Biochemist: The target is the acyl carrier protein from Actinomadura.

Target sequence: MNTDIDLMVAQIVEEVAGAPRDEVTPEKHLMQDLDVDSLGVVEIGAAIFDRFDVEIDDDELKDIRTVGDVTELIRRRVTARAATS

Starting binder: MGKHMKMVVEIREYLAKIKSGEDIEKSIKSAIEGIKSLVDEIEKEKDEELKKFAKSVARSAINRLKKLKKKKGEEDEGEEELDELYKRAQ

Predicted structure:
């Protein structure tokens, strides 16, 4: 069962890079497999802020490689936010 | 949001205008000016790993702009300046 995070990230990657959302799976490399360039990584970060209210700074963006890296970052931030509320 | 990321959002908006066919020549000039501003700010960046990432973003923006220029029949508009900016972003 896909989580809301997994689905929303797949939608974001489809919007940014044009990759069909059913191809956007955790093991896929954003640049190598889904044709996301470095500008596209920043665009994904901006969309994540819009969708999840999760701010990803340039330091974090530079280390993102796979779709799974994105979903893990979001999941950690959402989990941390819930733990402190 | 970092200053580089805000500049990138502005560049993206002009790229979208070019792609849609809106004010193509003016949007190309604006995108080039935005990329120049980004490269200028990258050169001030002291964190070398962040600088490398930001340079890669600038190169991606240049590559997208060159593709759009060619597709819209504006291949010569600002090409020399983009080549210079690309070298600065290496």
């Amino acid at each position: 069962m896909n989580t809301d995070i997994d689905l929303m990230v797949a939608q974001i990657v489809e919007e940014v890079a044009g990759a069909p959302r059913d191809e956007v799976t955790p093991e896929k490399h954003l640049m190598q497999d889904l044709d996301v360039d470095s500008l596209g990584v920043v665009e994904i970060g901006a969309a994540i802020f819009d969708r999840f209210d999760v701010e990803i700074d340039d330091d974090e963006l530079k280390d993102i490689r796979t779709v799974g890296d994105v979903t893990e970052l979001i999941r950690r931030r959402v989990t941390a936010r819930a733990a402190t509320s | 949001m970092g200053k580089h990321m805000k500049m990138v959002v502005e560049i993206r908006e002009y790229l979208a205008k070019i792609k849609s066919g809106e004010d193509i020549e003016k949007s190309i000039k604006s995108a080039i000016e935005g990329i120049k501003s980004l490269v200028d700010e990258i050169e001030k960046e002291k964190d070398e790993e962040l600088k490398k990432f930001a340079k890669s973003v600038a190169r991606s923006a240049i590559n997208r702009l060159k593709k759009l220029k060619k597709k819209k029949g504006e291949e010569d508009e600002g090409e020399e300046e983009l080549d210079e900016l690309y070298k600065r972003a290496q």

Structural biologist: All the structures and binding outcomes here are computational predictions, and none has been measured.

Biochemist: The first trial is F53L. Tell me if it compromises predicted binding relative to the parent, meaning the best design so far.

Structural biologist: Yes, predicted binding suffers. Phe53, on the binder's third helix, rests against the target's Val42, Leu61 and Lys62, whereas leucine reaches only Lys62. The binder's Met5 also loses the target's Leu61, and its Met1 trades a backbone hydrogen bond to Glu55 for contact with Asp58. Leucine is probably too small to cover this hydrophobic patch, and Phe53 stays.

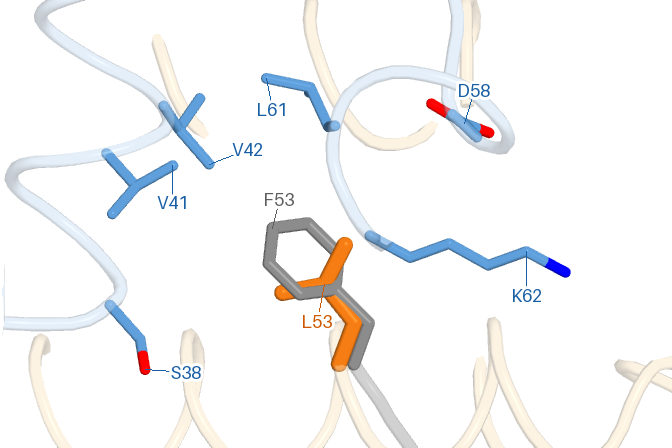
F53L, with the old side chain gray, the new one orange, and target residues including Val42, Leu61 and Lys62 blue. Each close-up shows one of several predicted models, with close polar atoms joined by dashes; the description keeps to bonds found in a majority of the models.

Biochemist: Is the binder expected to bind better with M5T?

Structural biologist: No, about the same. Met5, on the first helix, lies against the target's Val42, Gly45 and Leu61. The shorter threonine gives that up and hydrogen-bonds to Asp58. The polar gain may offset the lost packing, and the parent is unchanged.

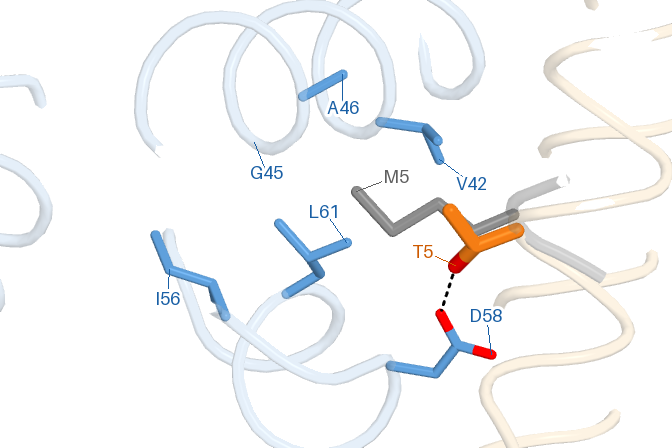
M5T with the target's Val42, Gly45, Asp58 and Leu61.

Biochemist: How would E49R change the interaction with the target?

Structural biologist: It is predicted to weaken it. Glu49, on the third helix, forms a salt bridge with the target's Lys62. Arginine pairs with Asp63 instead, but still lies against Lys62. Putting positive charge beside that lysine may cost more than the new pairing returns, so glutamate remains.

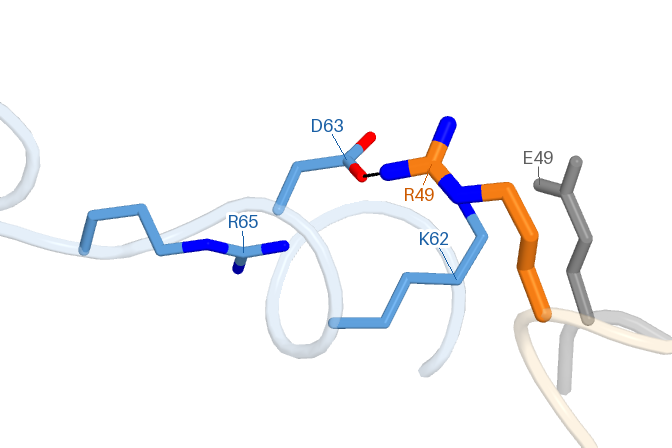
E49R with the target's Lys62, Asp63 and Arg65.

Biochemist: Quick sanity check on L50I: gain, loss, or wash?

Structural biologist: A predicted wash. This third-helix side chain shifts from the target's Asp58 to Asp59 and Lys62. Meanwhile the binder's His4 gains a hydrogen bond to Asp58, and its Phe53 reaches Val41. The two hydrophobic isomers seem to serve similarly, and leucine is kept.

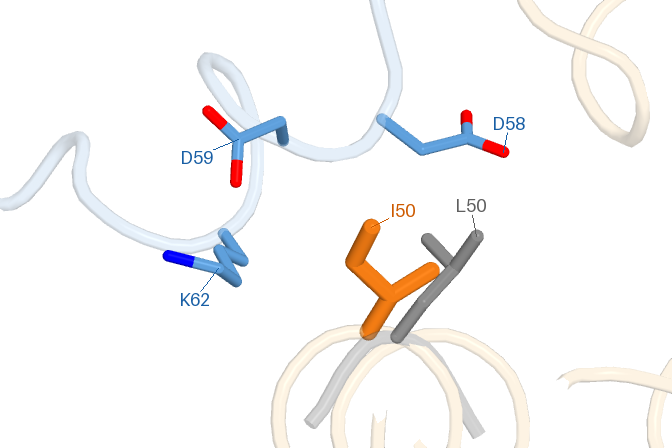
L50I with the target's Asp58, Asp59 and Lys62.

Biochemist: True or false: relative to the parent, F53M would favor binding.

Structural biologist: False; it is predicted to disfavor binding by a wide margin. Methionine keeps the target's Leu61 and Lys62 and adds Asp58, but loses Val42. The binder's Met1 also loses its backbone hydrogen bond to Glu55. A flexible chain may be a poor substitute for a broad, rigid ring, though the contacts don't explain why it fares so much worse than leucine. The mutation is dropped.

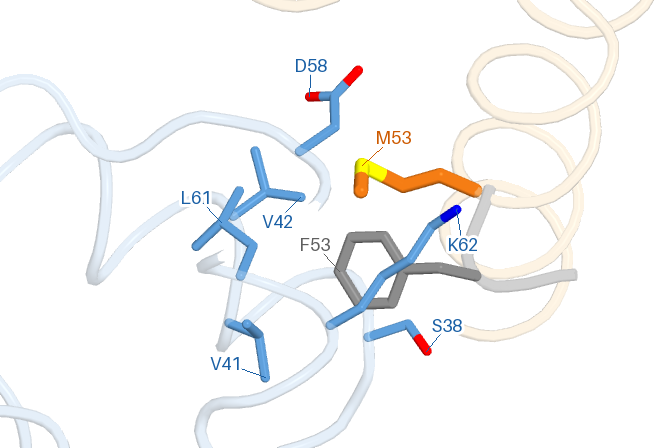
F53M with the target's Val42, Asp58, Leu61 and Lys62.

Biochemist: Tell me if A61S compromises modelled binding.

Structural biologist: No, it is predicted to remain intact. Alanine at this third-helix position only grazes the target's Leu39, and so does serine. The added hydroxyl finds no partner on the target, and the parent keeps alanine.

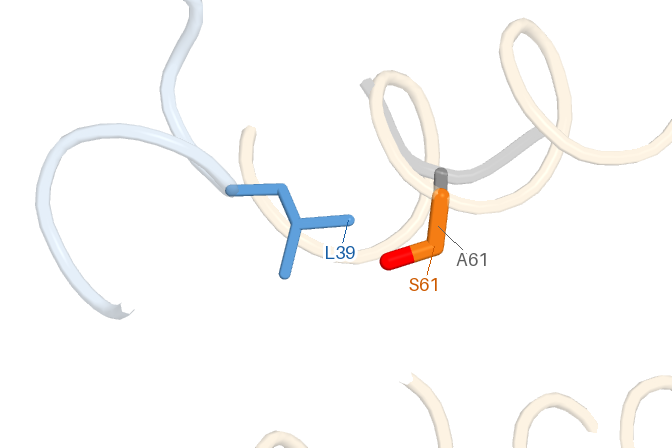
A61S with the target's Leu39.

Biochemist: Does L15I give better predicted binding?

Structural biologist: No, it comes out much the same. Leu15, on the first helix, just brushes the target's Leu39, while isoleucine makes no lasting contact. Elsewhere, the binder's His4 picks up a hydrogen bond to Asp58. So marginal a contact probably leaves little to lose, and the parent stands.

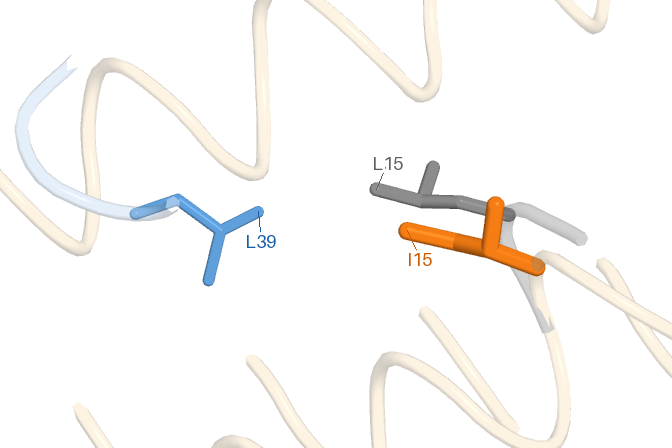
L15I with the target's Leu39.

Biochemist: How would F53Y affect the interaction?

Structural biologist: The prediction is that it would weaken it. Tyrosine still meets the target's Leu61 and Lys62 but loses Val42, and its hydroxyl gains no hydrogen bond to the target. An aromatic ring alone isn't enough, it seems. Leucine, methionine and tyrosine all lose Val42, which suggests that phenylalanine's particular size and shape suit this surface. It stays.

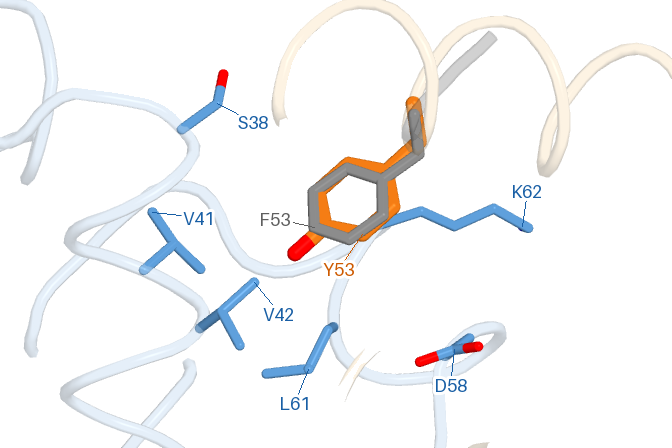
F53Y with the target's Val42, Leu61 and Lys62.

Biochemist: And M5F: gain, loss, or wash?

Structural biologist: A wash, as modelled. The ring keeps methionine's contact with the target's Val42 and exchanges Gly45 and Leu61 for Ala46. Since threonine is also tolerated, this position appears undemanding about size. Met5 is retained.

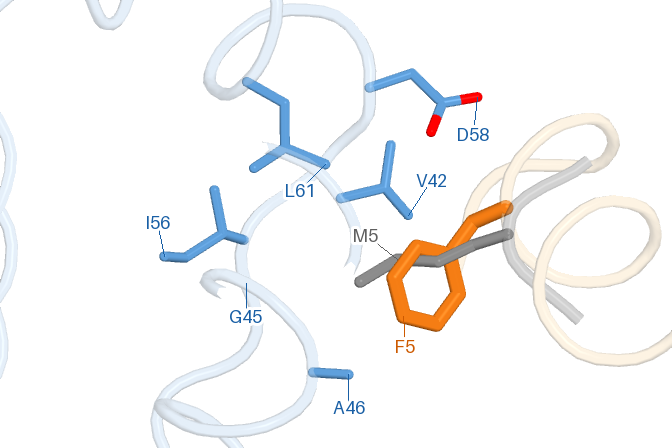
M5F with the target's Val42, Gly45, Ala46 and Leu61.

Biochemist: True or false: H4F would favor binding over the parent.

Structural biologist: True, according to the prediction. His4, near the start of the first helix, hardly touches the target's Asp58. Phenylalanine settles against it and forms a backbone hydrogen bond with it. The binder's Lys3 gains a backbone hydrogen bond to Asp58 too, and its Met1 now reaches the target's Phe49. The ring cannot donate those bonds itself, so it may help by seating the end of the helix against the aspartate. H4F joins the parent.

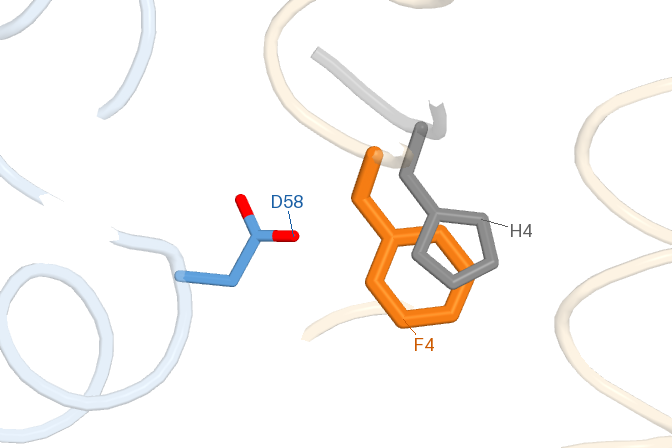
H4F with the target's Asp58.

Biochemist: Tell me if R12L compromises predicted binding in this new parent.

Structural biologist: It doesn't; the modelled binding strengthens. Arg12, on the first helix, lies against the target's Glu43 and forms a salt bridge with it. Leucine gives up the bridge, keeps the contact and adds the target's Leu39. The gain comes even though the binder's Met5 and Phe53 lose Val42 and its Val8 loses Leu39. Covering a hydrophobic side chain may be worth more here than an ion pair, which must compete with water. R12L is carried forward alongside H4F.

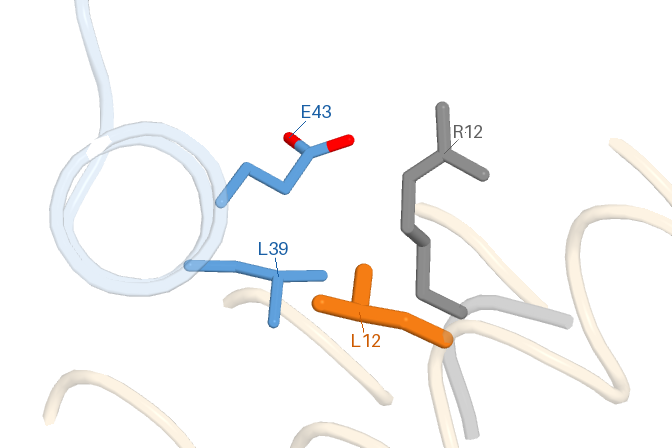
R12L with the target's Leu39 and Glu43.

Biochemist: Would the binder bind better with L50Q?

Structural biologist: No, it is predicted to bind worse. In this parent, Leu50 sits against the target's Asp58 and Lys62. Glutamine keeps Asp58 and hydrogen-bonds to Asp59, but loses Lys62. With isoleucine tolerated earlier, the likely preference is for a nonpolar side chain, which can lie along the carbon stem of that lysine. Leucine stays.

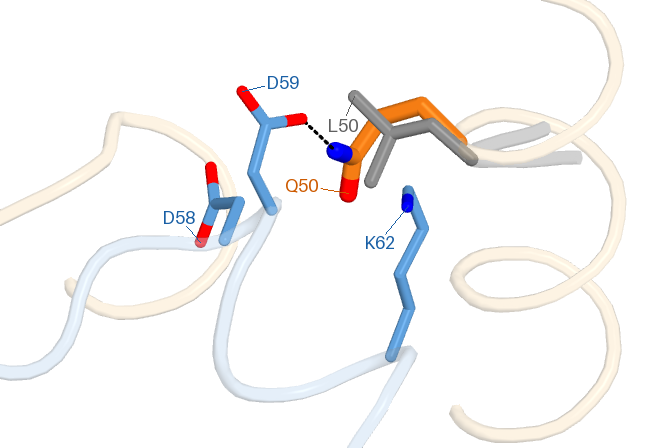
L50Q with the target's Asp58, Asp59 and Lys62.

Biochemist: How would S60D change the interaction?

Structural biologist: It likely wouldn't change the predicted binding. Ser60, on the third helix, contacts the target's Asp37 and Leu39. Aspartate still touches Asp37, bringing like charges together, but also hydrogen-bonds to the backbone of Ser38 and Leu39. Those bonds may cancel the repulsion, and the parent keeps serine.

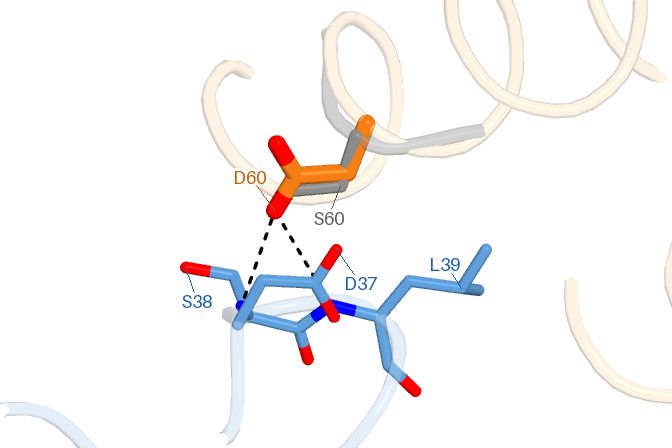
S60D with the target's Asp37, Ser38 and Leu39.

Biochemist: Quick check on A16E: gain, loss, or wash?

Structural biologist: The prediction is a wash. Neither alanine nor glutamate at this first-helix position makes a persistent contact with the target, so the new charge presumably has little to act on. It isn't adopted.

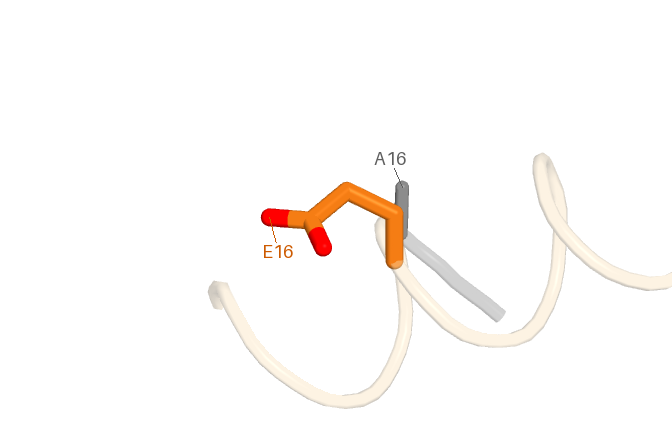
A16E, with no target residue near enough to be drawn.

Biochemist: True or false: S56T would favor binding relative to the parent.

Structural biologist: False; it is expected to disfavor binding. Ser56, on the third helix, hydrogen-bonds to the target's Ser38, while threonine merely touches it. The binder's Ser60 also loses Asp37, and although its Glu49 regains the salt bridge to Lys62, which the parent now lacks, that apparently doesn't compensate. The extra methyl may turn the hydroxyl away from its partner. Serine remains.

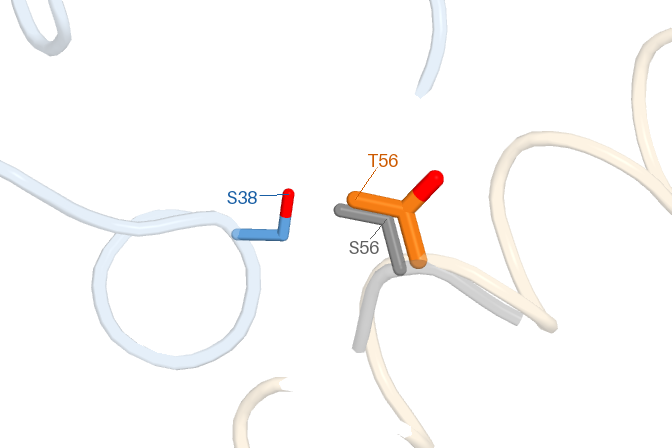
S56T with the target's Ser38.

Biochemist: Tell me if V57L compromises the computed binding.

Structural biologist: No, it holds steady in the prediction. Valine and leucine at this third-helix position both nestle against the target's Ser38, Leu39 and Val42. With leucine, the binder's Val8 and Ala61 also make contact with Leu39, without a clear benefit. Either side chain seems to cover the patch adequately, so valine is kept.

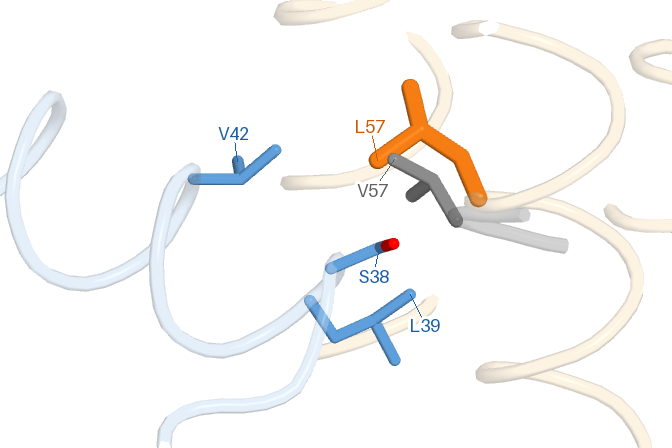
V57L with the target's Ser38, Leu39 and Val42.

Biochemist: Which design is best overall?

Structural biologist: The one carrying H4F+R12L. It is predicted to bind far better than the starting design, and its interface is modelled with confidence.

Final binder: MGKFMKMVVEILEYLAKIKSGEDIEKSIKSAIEGIKSLVDEIEKEKDEELKKFAKSVARSAINRLKKLKKKKGEEDEGEEELDELYKRAQ

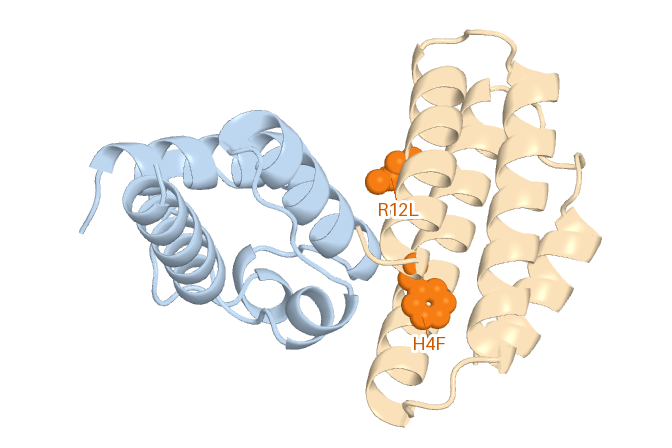
The final complex, with the target pale blue, the binder pale orange and the side chains changed by H4F+R12L as orange spheres.

Biochemist: So what does this target want from a binder?

Structural biologist: The predictions favor hydrophobic coverage from the binder's first and third helices, bordered by well-placed polar contacts. On the first helix, they favor phenylalanine at position 4, against the target's Asp58, where backbone hydrogen bonds also form, and leucine at position 12, over Leu39 and Glu43. Val8 covers the target's Val42, while position 5 accepts quite different side chains.

On the third helix, they favor phenylalanine at 53 against the target's Leu61 and Lys62, leucine or isoleucine at 50, and valine or leucine at 57 over Leu39 and Val42. Serine is preferred at 56, for its hydrogen bond to Ser38, and glutamate over arginine at 49, beside Lys62. The binder's Arg64 forms salt bridges with Asp37 and Glu43, though no trial tests their value. The changes at binder positions 15, 16, 60 and 61 make little predicted difference.

The predictions argue against leucine, tyrosine and especially methionine at 53, arginine at 49, glutamine at 50 and threonine at 56. Although this face of the target is acidic, a new salt bridge or hydrogen bond is no guarantee of better predicted binding, and both mutations that help put a nonpolar side chain in place of a polar one.